# Binder variants against an integration host factor-like protein

The target is the integration host factor-like helix-two turn-helix domain-containing protein from an Actinomycetota bacterium.

Target sequence: MGAPPHLSLEERRAALAKAAHSRKLRAEFKAEVKAGKKHWLDAFSSETDAIRKMRVKELLQSLPGIGEVRAMSLLERAGISHSRRIQGVGKSQYESLLRILKEDA

Starting minibinder: SPEREDEIYEKQREVFQERIKEQIEEGRVNLGIADVEEDDIADVYMEIYKNSPEVKEMFEEIRNQ

Structure prediction before any mutation:
């Protein structure tokens, strides 16, 4: 299998703009969760590619009182890889996260 | 399954990883944009490649491994 081709300069410029937009979409979603306008579980039903590719660890760290160590502990207890993306989490797994978070409250 | 689809995506990212990293580094030098994370740029490049006829067969070959 050969190496993929280089993208054109114009494609790479567009990609940088879109990457910045994706970062903004993730920041806005996390802010809405922090403000109570959205539930963190809404990430798992999102059709937005930026949200679907977000790491679950990043999402959890947007919750009050949850830093990296606690986020990794929650993922381990739920049986979810520390690098797992939102798109890779099934219903039973995010329901386990919800249960575990309620117990820690 | 969502886990299987994410595993396939990560395999595809790995195959493209060196070419993507080369292009990101060229962009940092030539375009002067430093406020975007590598992971975010890589995902957009993958989206562009996914829509490209030239690489569609590579995506399917990796999926079938």

All structures and binding outcomes here are computed predictions, and none has been checked by experiment.

## The target's N-terminal tail and basic patch

According to the structural model, R19Y leaves binding about the same. In helix 1 of the binder, Arg19 lies against target Pro4 and His6 and hydrogen-bonds to the Pro4 backbone. Tyrosine instead touches target Met1 and Pro4 and bonds to the Gly2 backbone. The binder shifts, trading contacts elsewhere in a way that seems to balance out. The starting design remains the current lead.

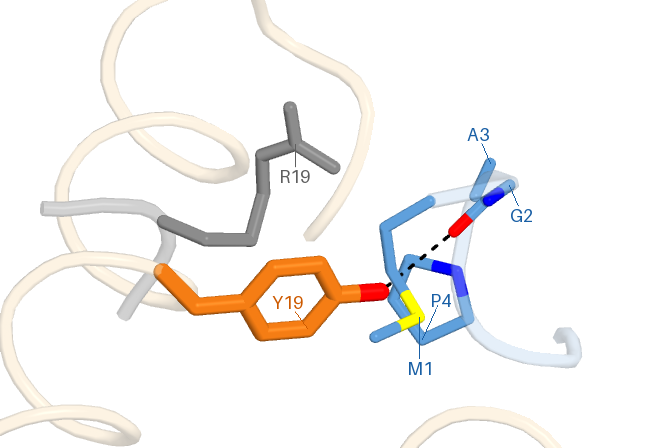
R19Y near target Met1 to Pro4, with the old binder overlaid on the new pose, the old side chain gray, the new one orange and target residues blue. Each close-up shows one of several predicted models, with close polar atoms joined by dashes; some don't hold up in repeat predictions, and the text doesn't count them.

The binder is altered by D6Y/D39E/V44D, and its predicted grip loosens greatly. In the current lead, Asp6 hydrogen-bonds to target Gln87, Asp39 pairs with target Arg55, and Val44 nestles against target Ala15, Lys18 and Ala19. The mutant cannot be placed reliably. Burying a carboxylate beside the alanines is a plausible cost, though the replacements cannot be judged separately.

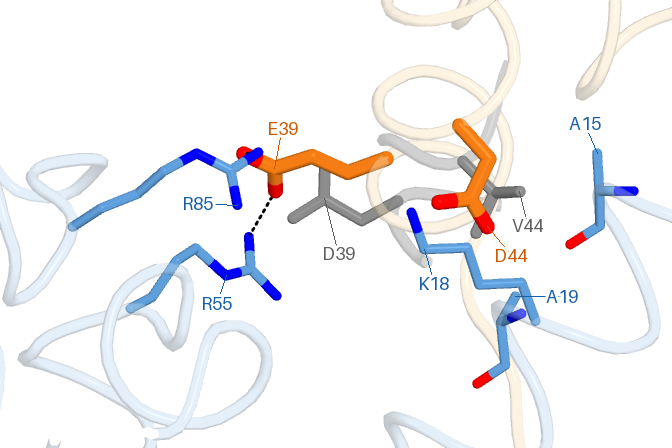
V44D and D39E with target Ala15, Lys18, Ala19, Arg55 and Arg85.

Following Y9Q, the target is expected to be bound far more weakly than by the current lead. Binder Tyr9 rests against target Lys53 and Arg85, and with glutamine no dependable complex emerges. An aromatic ring offers long, positively charged side chains a broad surface that glutamine probably cannot match.

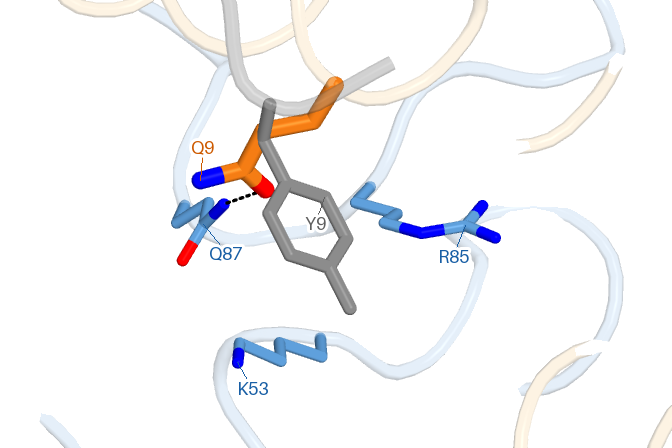
Y9Q with target Lys53, Arg85 and Gln87.

Taken alone, D39E is predicted to bind more tightly than the current lead. Binder Asp39, in helix 3, forms a salt bridge with target Arg55, whereas glutamate reaches both Arg55 and Arg85. The charge is unchanged, so the benefit likely comes from the reach of the extra methylene. This mutant becomes the current lead.

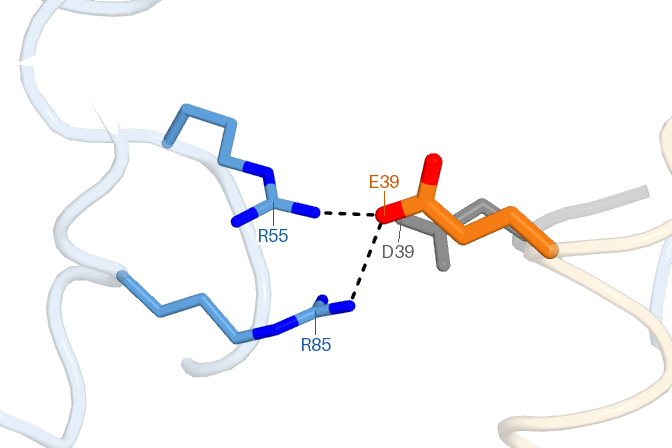
D39E with target Arg55 and Arg85.

## The binder's helical faces

In the model, E10V/I33M/V44W sharply decreases binding, and no trustworthy placement is found. Before the change, binder Glu10 bridges target Arg55 and Arg85, binder Ile33 touches target Leu16, and binder Val44 sits against the target helix at Ala15 and Ala19. Losing the acid, crowding that helix with tryptophan, or both could be responsible.

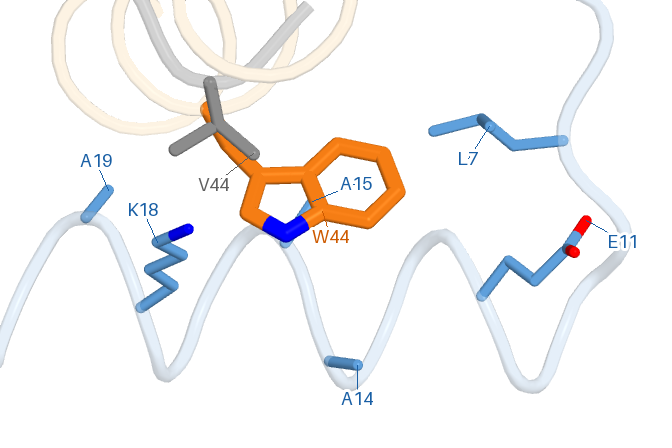
V44W overlaid on the earlier pose, near target Ala14, Ala15, Lys18 and Ala19.

With E10Q/D40Y/V44Y, the binder's modelled hold becomes much looser. Binder Gln10 keeps only a hydrogen bond to target Arg85 where glutamate makes salt bridges. Binder Tyr40 lies along target Ala19, Arg23 and Arg26, but likewise exchanges the Arg26 salt bridge for a hydrogen bond. Binder Tyr44 touches target Ala14 in place of Ala19. The added aromatic surface apparently fails to repay the lost charge pairing.

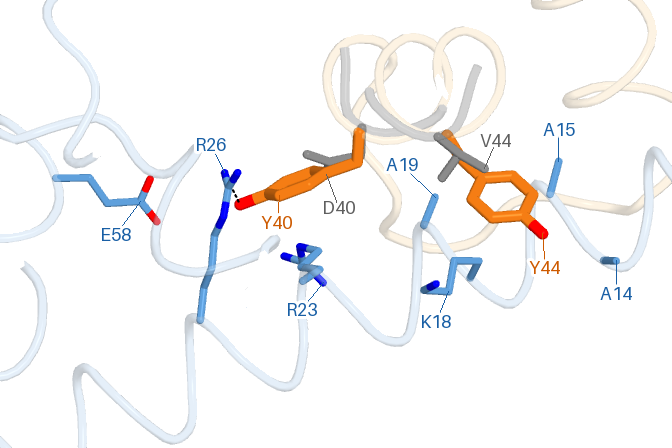
D40Y and V44Y with target Ala14, Ala15, Lys18, Ala19, Arg23 and Arg26.

After E7K/Y45A/Y49Q, predicted binding falls far below that of the current lead, and the mutant's position is uncertain. Binder Glu7 only grazes target Arg84, but binder Tyr45 covers target Pro4, Pro5 and Leu7, and binder Tyr49 also meets Pro5. Removing both rings probably strips this nonpolar tail of its docking surface, while the new lysine may add repulsion.

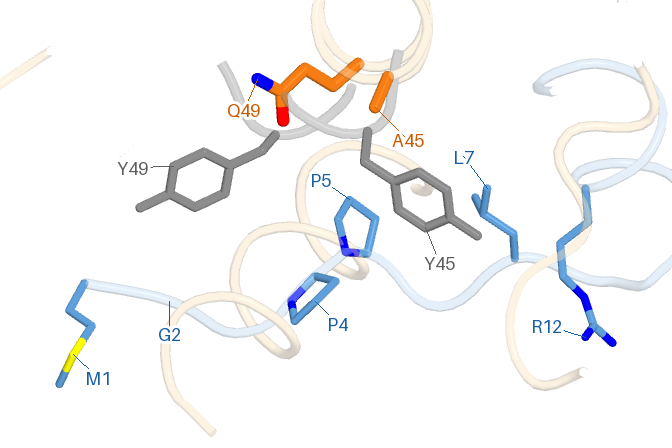
Y49Q and Y45A overlaid on the earlier pose, near target Pro4, Pro5 and Leu7.

The Y9S/E10R/R13K mutant is expected to bind much less tightly than the current lead. It removes the binder's ring beside target Lys53 and Arg85 and reverses the charge facing target Arg55 and Arg85, while binder position 13 stays positive. No reliable bound structure results. The collapse is consistent with Y9Q, and repulsion may compound it.

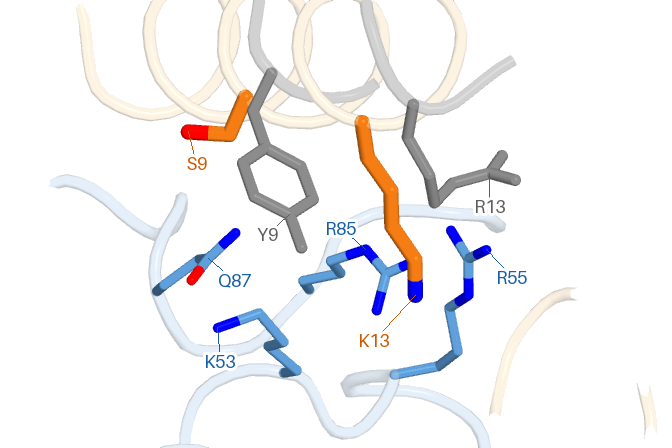
Y9S and R13K overlaid on the earlier pose, with target Lys53, Arg55, Arg85 and Gln87.

The structural model indicates that I33E/I41V/V44I greatly reduces binding, again without a credible placement. Binder Ile33 and Ile41 both contact target Leu16 in the current lead, and binder Val44 meets the same helix. A charge beside leucine could be costly, as could extra bulk at position 44, but neither is tested alone.

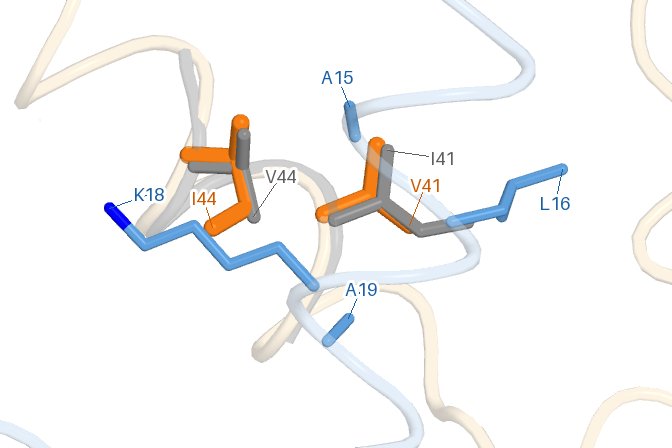
V44I and I41V with target Ala15, Leu16, Lys18 and Ala19.

## The binder's loops and helix 4

The binder receives R19Y/G32P/E38D, and its predicted grip tightens. Neither binder Gly32 nor Glu38 has a lasting target contact, but in the shifted pose Pro32 leans on target Arg12 and Asp38 forms a salt bridge with target Arg23. Binder Tyr19 only brushes target Pro4. Since R19Y alone is neutral in the starting design, the loop replacements are the likelier contributors. All three carry forward into the current lead.

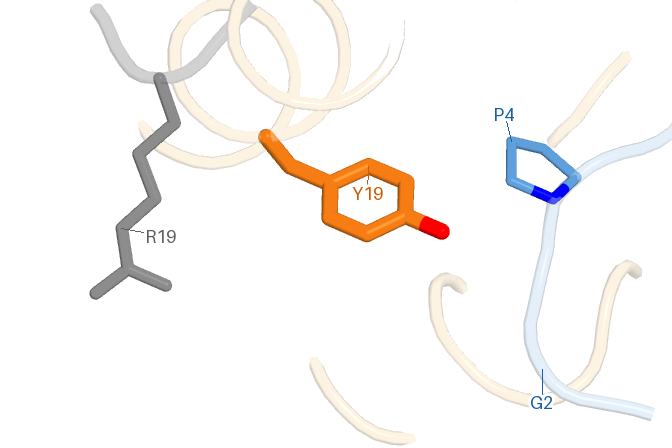
R19Y near target Gly2 and Pro4, with the old binder overlaid on the new pose.

Following E54L, the target is predicted to be bound about as well as before. Binder Glu54, in helix 4, scarcely reaches target Gly2, and leucine makes no persistent contact. There seems to be little to lose and no packing for leucine to gain, so the current lead is kept.

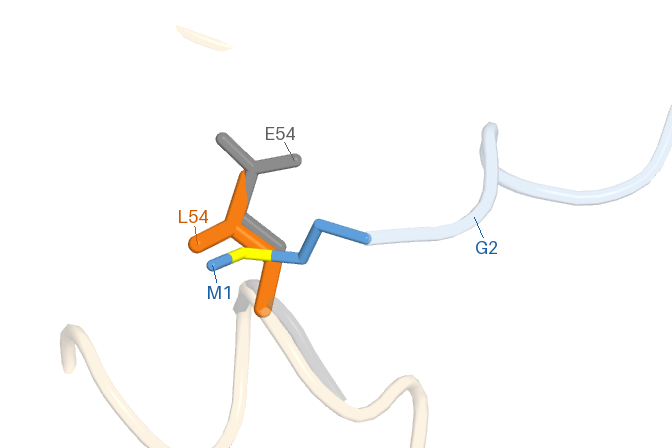
E54L with target Met1 and Gly2.

The P32H/I41V/E54K mutant is computed to bind more tightly than the current lead, and takes its place. Binder His32 has less contact with target Arg12 than proline does, binder Val41 retains target Leu16 and Ala19, and binder Lys54 now lies against target Met1. Elsewhere, binder Asn30 gains a hydrogen bond to the backbone of target Leu7. A better fit along the tail may explain the gain, but no single replacement can be credited.

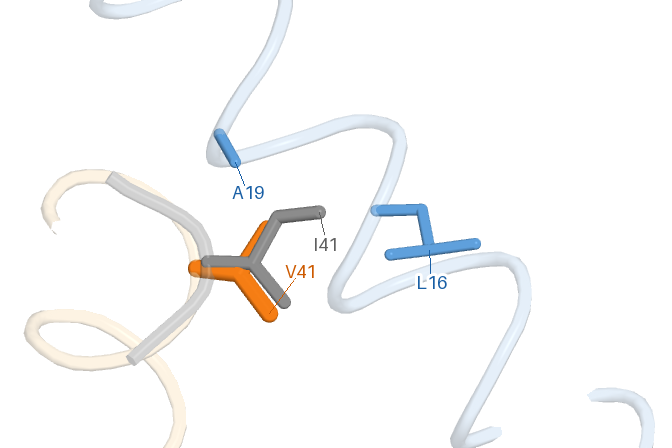
I41V with target Leu16 and Ala19.

## The binder's acidic side chains and their neighbours

According to the model, E10W/D40K/V41I decreases binding severely. Binder Trp10 touches target Arg55 and Ser83 but forfeits the salt bridges to Arg55 and Arg85. Binder Lys40 replaces bridges to target Arg23 and Arg26 with a positive charge close to Arg26. Binder Ile41 keeps the same partners as valine, so the charge changes are the stronger suspects.

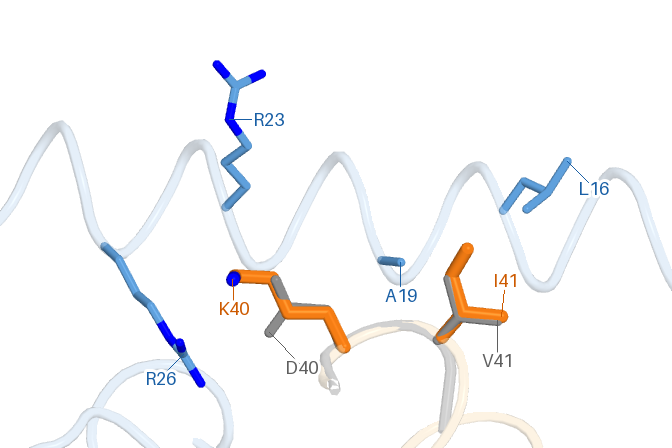
D40K and V41I with target Leu16, Ala19, Arg23 and Arg26.

Altering the binder by D6N/E39D/P53I loosens its predicted grip. Binder Asn6 preserves the hydrogen bond to target Gln87 but loses aspartate's salt bridge and backbone hydrogen bond to target Arg85. Binder Asp39 still pairs with target Arg55, although it undoes an earlier favorable replacement. Either change could matter, while binder position 53 has no stable contact before or after.

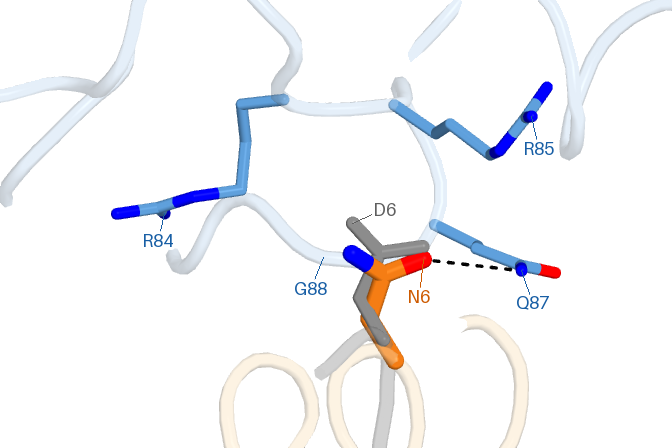
D6N with target Arg84, Arg85, Gln87 and Gly88.

After H32D/D38Y/Y49L, the target is expected to be held far more weakly than by the current lead. Binder Asp32 and Tyr38 make no sustained contact, so the bridge from position 38 to target Arg23 disappears. Binder Leu49 still meets target Pro5, but lacks tyrosine's hydrogen bond to that backbone and its contacts with target Pro4 and Leu7. These losses probably add together.

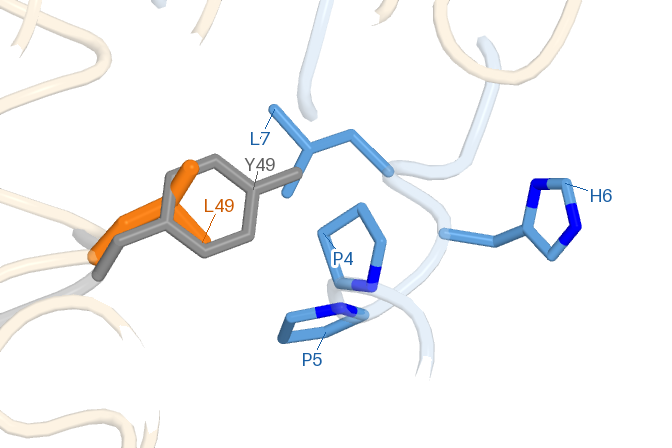
Y49L with target Pro4, Pro5, His6 and Leu7.

The E10L/R28K/I48V mutant is predicted to bind less tightly than the current lead. Binder Lys28 and Val48 keep their predecessors' partners, target Ala3 and Leu7 respectively. Binder Leu10 touches target Arg85 but cannot form salt bridges with it or Arg55, making the missing carboxylate the most evident explanation.

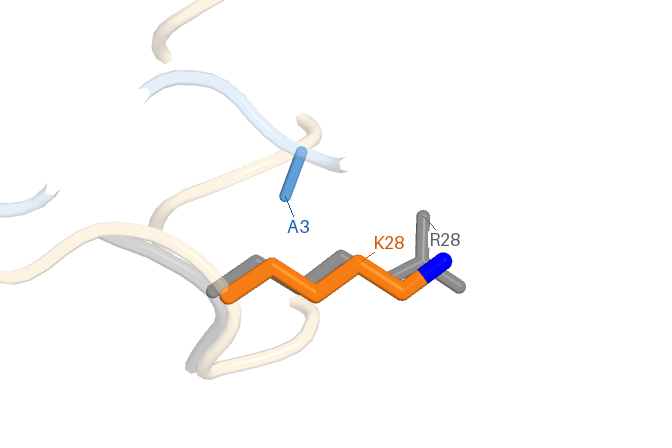
R28K with target Ala3.

In the structural model, E3R/V41K/E57D weakens binding. Binder Arg3 turns a salt bridge with target Arg84 into a meeting of like charges, and binder Lys41 brings a charged side chain against nonpolar target Leu16 and Ala19. Both look unfavorable, whereas binder position 57 gives up only a glancing contact with target Met1. The current lead stands.

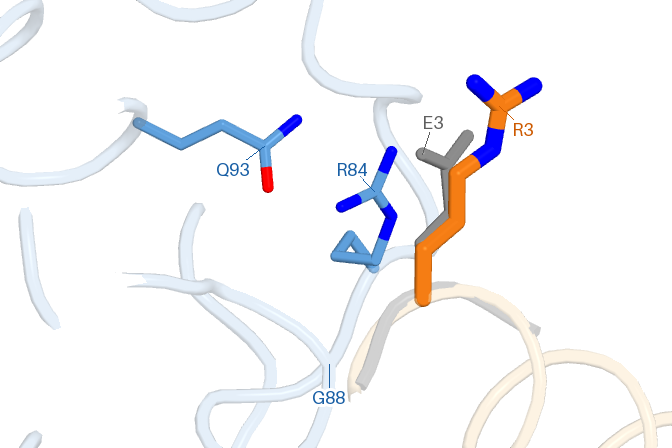
E3R with target Arg84, Gly88 and Gln93.

## The interface as a whole

The best design of the series differs from the start by R19Y/G32H/E38D/D39E/I41V/E54K. It is predicted to bind far better than the start, with a confidently modelled interface.

Final sequence: SPEREDEIYEKQREVFQEYIKEQIEEGRVNLHIADVEDEDVADVYMEIYKNSPKVKEMFEEIRNQ

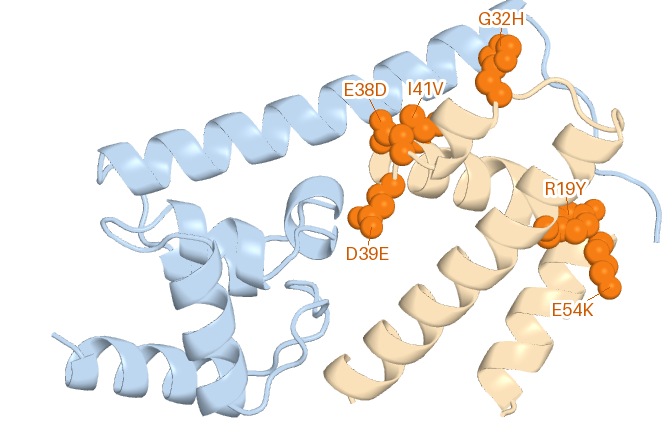
The final complex, with the target pale blue, the binder pale orange and side chains that differ from the start as orange spheres.

The predictions favor an acidic binder surface opposite the target's arginines. Binder Glu3 pairs with target Arg84, binder Asp6, Glu10 and Glu39 serve the target's Arg55 and Arg85 patch, and binder Asp38 and Asp40 serve the one at Arg23 and Arg26. Single replacements give the clearest evidence, favoring glutamate over aspartate at binder position 39 and tyrosine over glutamine at position 9.

The other preferences are inferred from combined replacements. Compact nonpolar side chains at binder positions 41 and 44 suit the target helix around Ala15, Leu16 and Ala19. Binder Tyr45 and Tyr49 suit the target's N-terminal tail, with binder Asn30 adding hydrogen bonds to its backbone. The predictions argue against removing these rings or that of Tyr9, putting charge or bulky side chains at positions 41 and 44, and neutralizing or reversing the acids that pair with the target's arginines.